Student: The target comes from the PolC-type DNA polymerase III of Flavonifractor plautii: MTTLEVCYEFYLRGFHFDTISIYESEATKFKVTENGLLPPFTAVHGLGETAAIDTVEKRKKKTFISIEEFSMCCNKLSKTHIEQLKKLGAFAGMAETSQITLF

The starting binder is an antibody Fv: VH: EVQLVESGGGLVQPGGSLRLSCATSGYDFDLYYTHWVRQAPGKGLEWVASIKVHIEKTNYNQRFKGRFTISLDKSKRTAYLQMNSLRAEDTAVYYCASSLHRYFLYWGQGTLVTVSS VL: DIQMTQSPSSLSASVGDRVTITCRASQSSSDDLNRYLHWYQQKPGKAPKVLISYVASLQSGVPSRFSGSGSGTDFTLTISSLQPEDFATYYCQHSWNGLNTFGQGTKVEIK

The two are predicted to dock like this:
């Protein structure tokens, strides 16, 4: 079942979607929460099960200081996946890097 | 630009009622939670209530359940806090805040409510 | 349900000092819940602003001298070299099951 077909089926049943989260989303399954359905990492276009499972395993070991650190640690995610996660709100207001430039 | 603008604060007598408004702009109101957080003069922050906008699911600090009600006008991208049976200890600056995840990312500048005879 | 206790309630420090503020939860949540601890800065007359989410994740525009750590019931905000603009009140906040709890705050003052 495609991500769109799953979303449509849940919408017809009166469920609403929450925002994908780097700390709370599951690898491959929608999570039922008090606030609706939390999409899995595989809901991101082109993000496969292997990369999703790796990301969830990596986040169990640490909390990430910045988007850059997340990207480096979750190294099965492409730059395109990181940009998609940004657009979907997965990082919210999280810093791009831990370094401050003088400019 | 993200903005949250609170209004409706003022002086009210004990036992009275007041409705606060939080007008929002610059972000997808339906995707975010909207919250009320208060701060009594010289005191810390105290969470009052939250609403997940598109499903209108509410959560309350139990101290305020029954006296305070959070609500929405989605067409105006506005949240409200109806406060009834006000007491002197309800005197505070009331902030509107919004979150996408579990922390308060955007804040208004607050509106002062004074409950005094 | 879960109460957050900050320590110290206030401190005096000089520019350049290393400052550590702690936040303790009244009980430990499950492993998945240990990360729902966030830190805020508030200056007089201003709204709070989030500094760190999920224990250690730095928010955009926040200097890297701010860092967070901790697990279980004990969490720490550290300022590695205090700057003049860092004199403020700091709050931790926990979120679980739709409920939110703030610590009582820590005021950082000029020595």
């Amino acid at each position: 079942m495609t991500t769109l077909e799953v979303c449509y089926e849940f919408y017809l049943r009166g469920f609403h979607f929450d925002t994908i989260s780097i700390y709370e989303s599951e690898a491959t399954k929608f999570k039922v929460t008090e606030n609706g359905l939390l999409p899995p990492f595989t809901a991101v276009h082109g993000l496969g099960e292997t990369a999703a499972i790796d990301t969830v395993e990596k986040r169990k070991k640490k909390t990430f200081i910045s988007i850059e650190e997340f990207s480096m640690c979750c190294n099965k995610l492409s730059k395109t996946h990181i940009e998609q996660l940004k657009k979907l709100g997965a990082f919210a207001g999280m810093a791009e890097t831990s370094q401050i430039t003088l400019f | 630009e993200v903005q949250l603008v609170e209004s409706g604060g003022g002086l009210v007598q004990p036992g009275g009622s007041l409705r606060l408004s939080c007008a929002t702009s610059g972000y997808d109101f339906d995707l975010y939670y909207t919250h009320w957080v208060r701060q009594a003069p010289g005191k810390g922050l105290e969470w009052v209530a939250s609403i997940k906008v598109h499903i209108e699911k509410t959560n309350y600090n139990q101290r305020f359940k029954g006296r305070f009600t959070i609500s929405l006008d989605k067409s105006k991208r506005t949240a409200y806090l109806q406060m009834n049976s006000l007491r002197a200890e309800d005197t505070a600056v009331y902030y509107c805040a919004s979150s996408l995840h579990r922390y308060f990312l955007y804040w208004g500048q607050g509106t002062l409510v004074t409950v005094s005879s | 349900d879960i109460q957050m206790t900050q320590s110290p309630s206030s401190l005096s420090a000089s520019v350049g000092d290393r400052v550590t503020i702690t936040c303790r939860a009244s009980q430990s949540s499950s492993d998945d819940l240990n990360r729902y601890l966030h830190w805020y800065q508030q200056k007089p007359g201003k709204a709070p602003k989030v500094l760190i989410s999920y224990v250690a994740s730095l928010q955009s525009g926040v200097p890297s001298r701010f860092s967070g750590s901790g697990s279980g019931t004990d969490f720490t905000l550290t300022i590695s070299s205090l700057q003049p603009e860092d004199f403020a009140t700091y709050y931790c906040q926990h979120s679980w099951n739709g409920l939110n709890t703030f610590g009582q705050g820590t005021k950082v003052e000029i020595k």

How does it sit?

Tutor: Structures and binding outcomes here are all computed, not measured. H: and L: mark the binder's heavy and light chains, each numbered sequentially, and unprefixed residues belong to the target.

The Fv lies across target loops. H:Y33, H:K52, H:H54 and H:I55 cover H16, D18 and N35. In CDR-H3, H:L100 and H:H101 rest on T19 and meet G89, while H:R102 pairs with E24. CDR-L2 touches Y23 and hydrogen-bonds to the backbone at F64, I65, G93 and A95. This design is our initial template, the running best against which a variant is judged.

Student: How does H:H101N/L:R35Q compare with the template in predicted affinity?

Tutor: It falls far short, with no reliable pose. In the template, H:H101 of CDR-H3 lies against T19 and S21 and hydrogen-bonds to the G89 backbone, while L:R35 of CDR-L1 bonds to the R59 backbone. Both replacements are smaller and may not reach, but neither can be blamed alone.

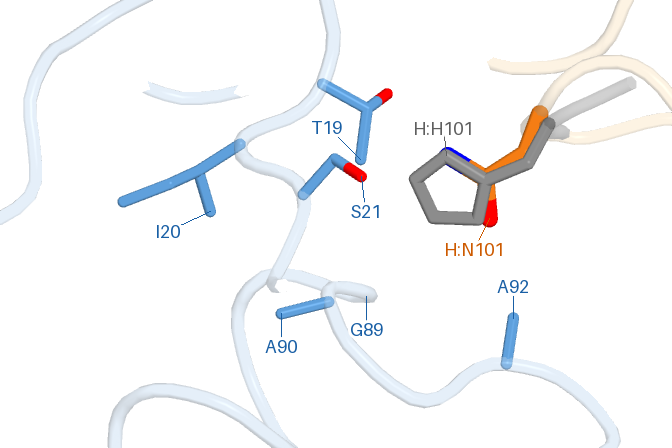
H:H101N near T19, S21 and G89, with the old side chain gray, the new one orange and target residues blue. Throughout, dashed lines are the polar contacts of just the one model drawn; a bond that most other predictions lack is treated as absent in the text.

Student: Summarise the binding consequence of H:Y103G.

Tutor: Greatly reduced binding is predicted, again without a trustworthy pose. H:Y103 only grazes F91, A92 and G93, which hardly explains such a loss. Its ring may support CDR-H3, and glycine would leave that loop more flexible.

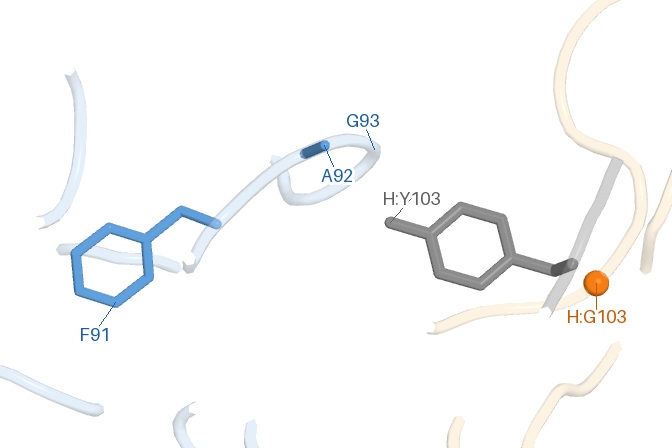
H:Y103G beside F91, A92 and G93.

Student: Is H:Y103K beneficial, detrimental or neutral?

Tutor: Strongly detrimental in the prediction, and no convincing pose emerges. A long, charged side chain does no more to replace the tyrosine than glycine does, which suggests that the ring's shape matters here.

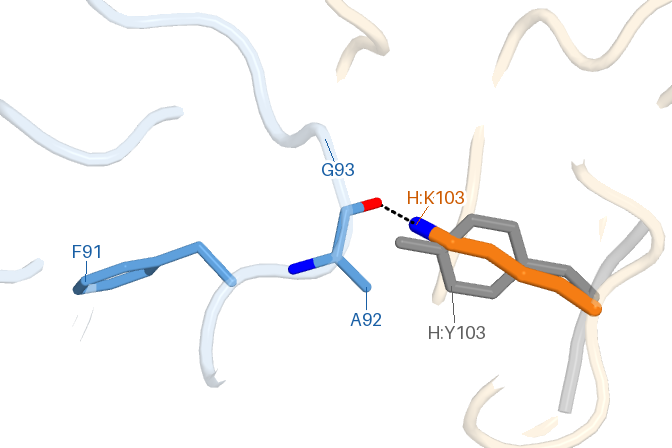
H:Y103K beside F91, A92 and G93.

Student: True or false: H:Y33K binds less tightly than the template.

Tutor: False; it is predicted to bind more tightly. The CDR-H1 tyrosine packs against N35 and hydrogen-bonds to it. Lysine retains a hydrogen bond there and adds a salt bridge to E34, so a positive charge seems to suit this acidic spot. Nearby, H:K57 reaches the E34 backbone, and H:K52 trades its D18 salt bridge for packing on N35. This variant becomes the template.

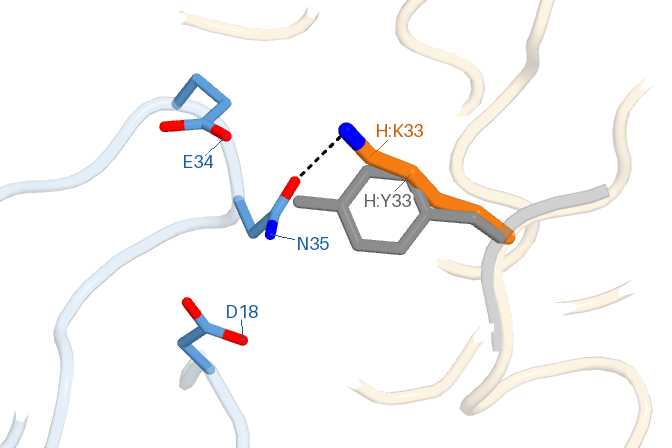
H:Y33K with D18, E34 and N35.

Student: What would you anticipate from H:I55F?

Tutor: Essentially no change in predicted binding. The CDR-H2 isoleucine nestles against H16 and N35, whereas the bulkier ring just brushes T33, E34 and G36. H:K33 also loses its E34 salt bridge, and the contacts don't reveal why that costs so little. Isoleucine stays.

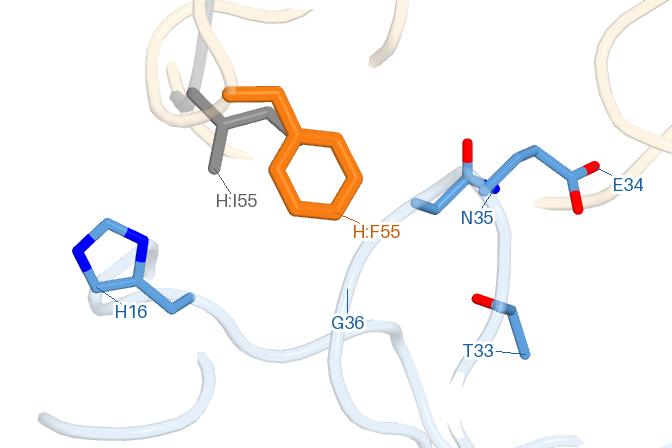
H:I55F among H16, T33, E34, N35 and G36.

Student: Is L:R35Y going to bind worse?

Tutor: No, about equally, by the prediction. The arginine bonds to the R59 backbone but brings two positive charges close together. Tyrosine keeps the bond, removes that repulsion and lies against Y23, R59 and T63. The apparently better fit earns no clear gain, so the template stands.

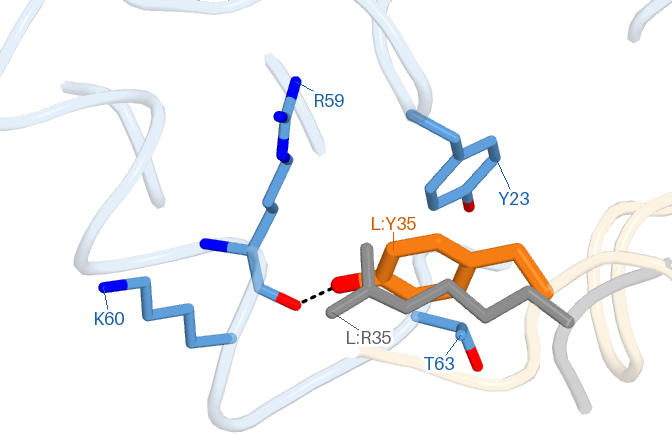
L:R35Y with Y23, R59, K60 and T63.

Student: How does L:Q59L measure up?

Tutor: It is predicted to outperform the template. The CDR-L2 glutamine skims G93, M94 and A95, while leucine settles onto G93. Glycine leaves the backbone exposed, plausibly offering a nonpolar side chain a snug resting place. Contacts with E34 also shift: H:K57 gains a salt bridge, H:R102 loses one, and L:G98 loses a backbone hydrogen bond. The edit is carried forward.

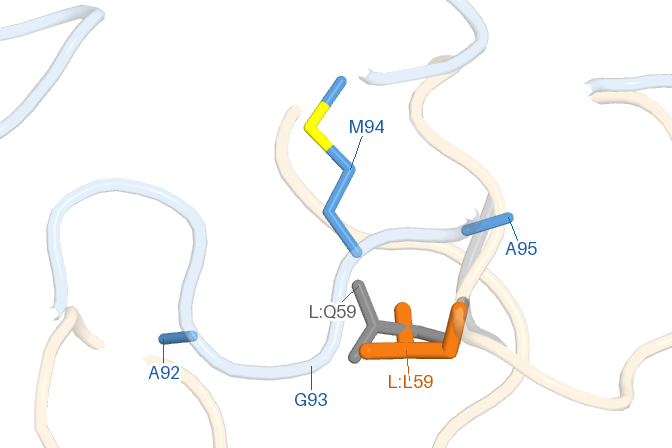
L:Q59L against A92, G93, M94 and A95.

Student: What does L:W96L do to binding?

Tutor: Predicted binding is essentially unaltered. Neither residue makes lasting contact with the target from this CDR-L3 position. The salt bridge from H:K57 to E34 disappears without evident cost, and the template keeps tryptophan.

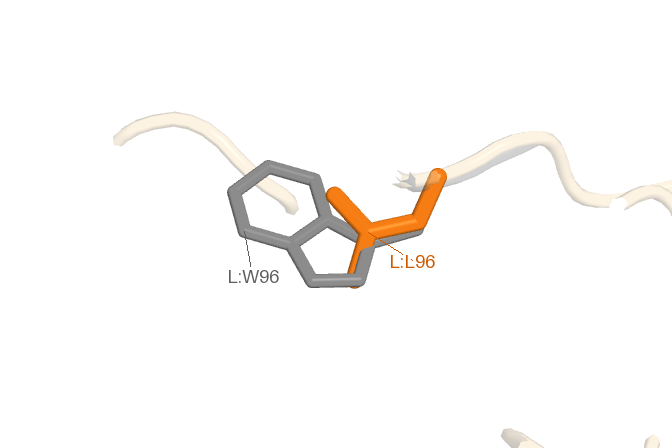
L:W96L, with no target residue close enough to draw.

Student: Which label fits H:N59T/H:L100D?

Tutor: Detrimental, with a large predicted loss. H:N59 in CDR-H2 hydrogen-bonds to E34, and threonine loses that contact. H:L100 packs against T19, G89 and A92, which aspartate scarcely reaches, and putting a charge in that largely nonpolar site is probably costly. H:K33 and H:K57 both release E34, and new contacts, including H:R102 with D18, do not compensate. The two edits' shares cannot be separated.

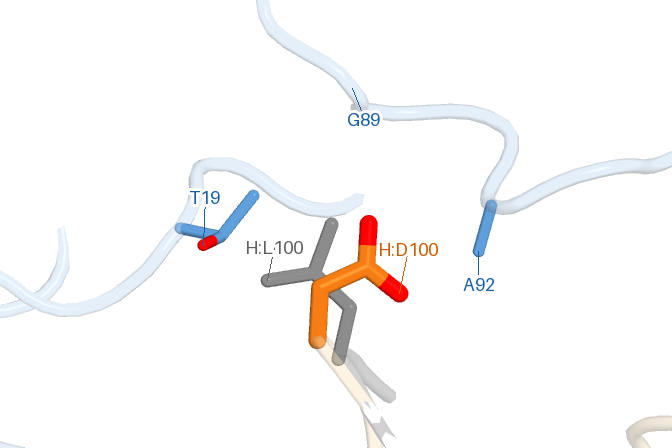
H:L100D near T19, G89 and A92.

Student: True or false: L:D31E weakens binding.

Tutor: False; computed binding is roughly equal. Glutamate extends the same charge a little farther from CDR-L1, but neither side chain engages the target steadily. The edit is not kept.

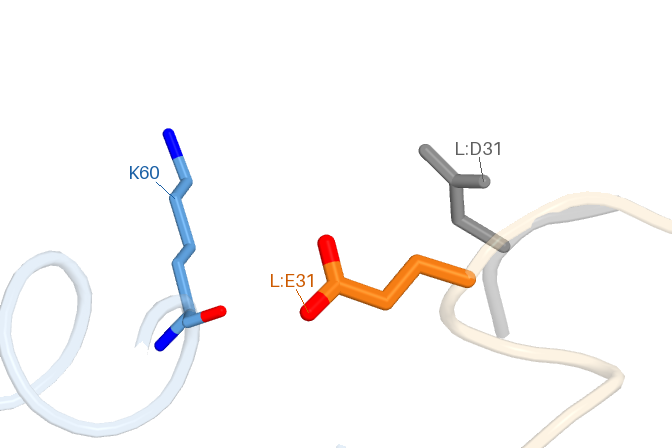
L:D31E with K60.

Student: What outcome would you expect from H:L100H?

Tutor: A steep decline in predicted binding. Histidine touches T19 and hydrogen-bonds to it but gives up leucine's packing on G89 and A92. Its neighbour H:H101 loses the G89 backbone bond, and H:K57 its E34 salt bridge. Together with the aspartate variant, this suggests that the site favors nonpolar packing over a polar group.

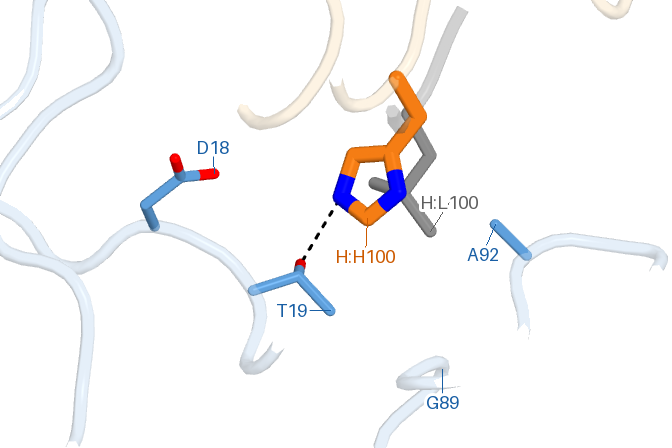
H:L100H with D18, T19, G89 and A92.

Student: Will H:L31Q/H:H54A bind worse?

Tutor: No, the prediction is better. In CDR-H1, leucine has no stable target contact, whereas glutamine's amide hydrogen-bonds to T19 and the F17 backbone. In CDR-H2, alanine still packs on H16 as the larger histidine does, and H:K52 regains its D18 salt bridge. The new bonds are an attractive explanation, but neither edit is tested alone. Both enter the template.

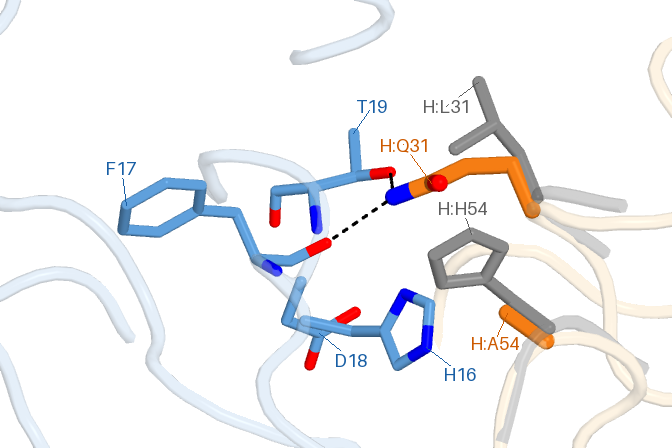
H:L31Q/H:H54A along H16, F17, D18 and T19.

Student: How does L:N34H compare with that template?

Tutor: It matches it closely in predicted affinity. This CDR-L1 position has no persistent partner on the target with either side chain, so the ring has little to offer. Asparagine remains.

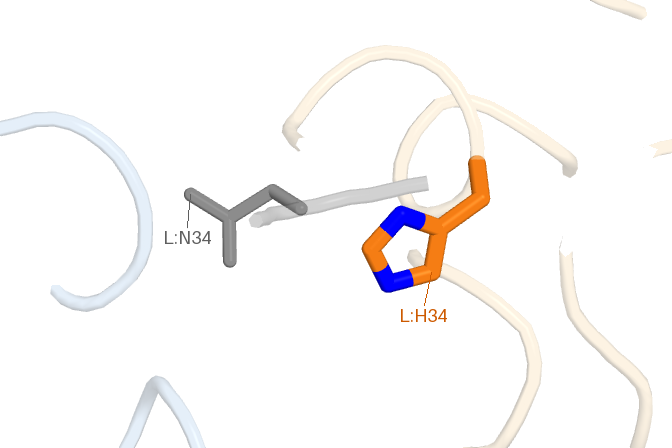
L:N34H, with the old binder laid onto the new pose and no target residue near enough to draw.

Student: Sum up the effect of H:K33S/H:K52L.

Tutor: Reduced binding is predicted. Serine is too short to keep the contacts H:K33 makes with E34 and N35. Leucine preserves the packing of H:K52 on N35 but cannot pair with D18. H:N59 and H:I55 also lose contacts, although H:R102 picks up E34. Removing two positive charges from an acidic patch is a likely cause, so both lysines stay.

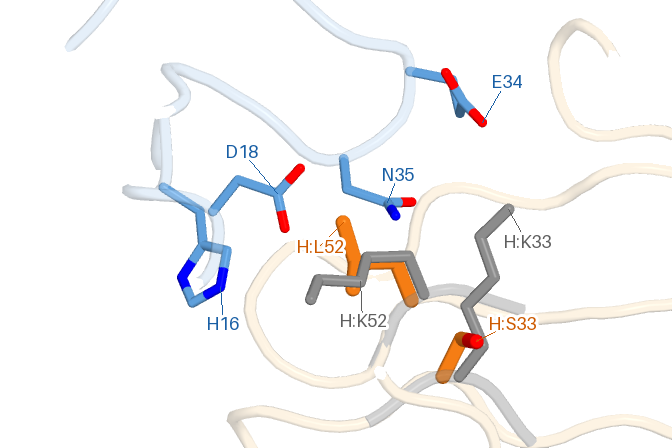
H:K33S/H:K52L with H16, D18, E34 and N35.

Student: Beneficial, detrimental or neutral: L:L58V?

Tutor: Neutral, as modelled. This CDR-L2 residue forms backbone-to-backbone hydrogen bonds with I65 and A95, and valine keeps these along with the packing on I65. The backbone probably does much of the work. The template is unchanged.

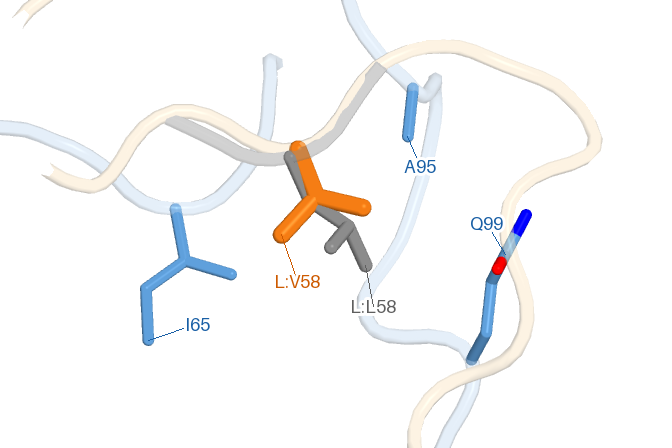
L:L58V beside I65, A95 and Q99.

Student: True or false: H:K52H binds less tightly.

Tutor: False; predicted binding is about the same. Histidine gives up the D18 salt bridge but packs on H16 as well as N35, while H:K33 loses its bond to N35. The D18 pairing therefore looks replaceable, perhaps through the added packing. Lysine is retained.

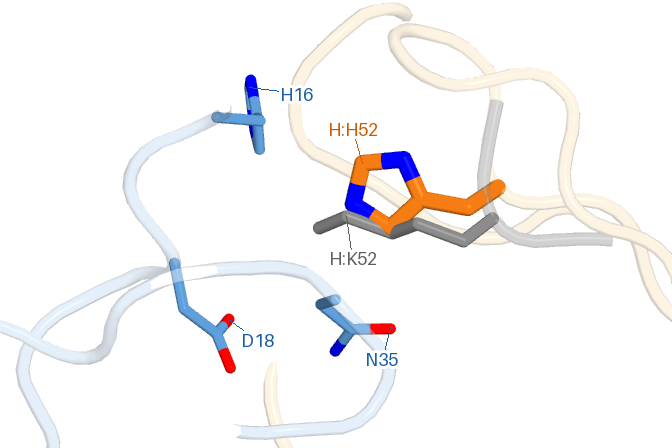
H:K52H with H16, D18 and N35.

Student: What would you anticipate for L:S57R?

Tutor: A sharp drop in predicted binding. The small CDR-L2 serine hydrogen-bonds to Y23 and the F64 backbone. Arginine loses both bonds and lies against M94 instead. H:Q31, H:K52 and H:N59 also lose polar contacts, suggesting that the long side chain does not fit and shifts the whole Fv. Serine stays.

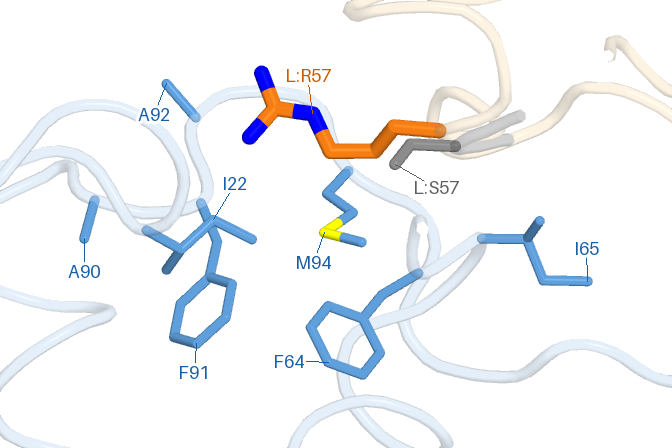
L:S57R among I22, F64, I65, A90, F91, A92 and M94.

Student: Is H:I55L going to bind worse?

Tutor: No, it is expected to bind about equally. Leucine covers H16 and N35 as isoleucine does. H:K52 loses D18 and H:N59 loses E34, with little apparent effect. The edit is not adopted.

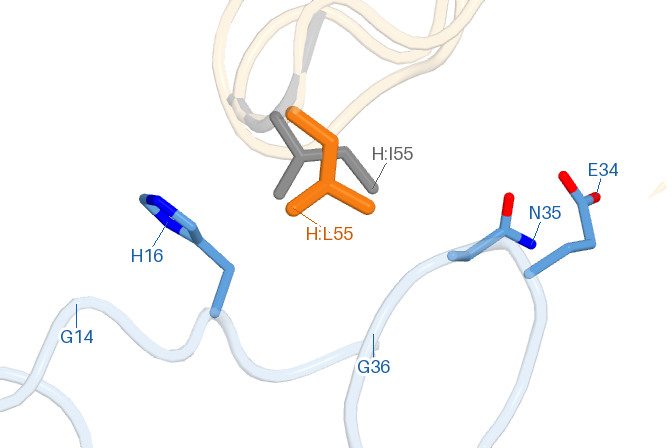
H:I55L near G14, H16, E34, N35 and G36.

Student: Which design is best overall?

Tutor: The one carrying H:L31Q/H:Y33K/H:H54A/L:Q59L. It has a confidently modelled interface and is predicted to bind far better than the start: VH: EVQLVESGGGLVQPGGSLRLSCATSGYDFDQYKTHWVRQAPGKGLEWVASIKVAIEKTNYNQRFKGRFTISLDKSKRTAYLQMNSLRAEDTAVYYCASSLHRYFLYWGQGTLVTVSS VL: DIQMTQSPSSLSASVGDRVTITCRASQSSSDDLNRYLHWYQQKPGKAPKVLISYVASLLSGVPSRFSGSGSGTDFTLTISSLQPEDFATYYCQHSWNGLNTFGQGTKVEIK

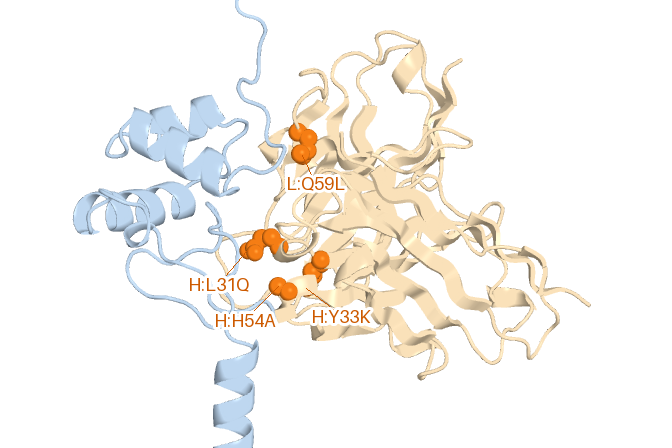
The final complex, with the target pale blue, the binder pale orange and side chains that differ from the start as orange spheres.

Student: What does this target want from a binder?

Tutor: The predictions favor positive and polar side chains around E34 and N35, especially H:K33, supported by H:K57 and H:N59, although individual salt bridges can come and go at little cost. They also favor H:Q31 bonding to F17 and T19, in combination with a small H:A54.

In CDR-H3, they favor nonpolar H:L100 against T19, G89 and A92, and the ring of H:Y103. H:H101 by G89 and H:R102 by E24 persist in the best design, though neither is tested alone. In CDR-L2, they favor a small hydrogen-bonding residue at L:S57, intact backbone pairing at L:L58, and nonpolar L:L59 over G93.

H:K52, H:I55, L:R35 and the L:L58 side chain allow some latitude, and the edits at noncontacting L:D31, L:N34 and L:W96 change little. The predictions argue against polar or charged replacements for H:L100, losing the ring at H:Y103, a long charged side chain at L:S57, and removing H:K33 and H:K52 together.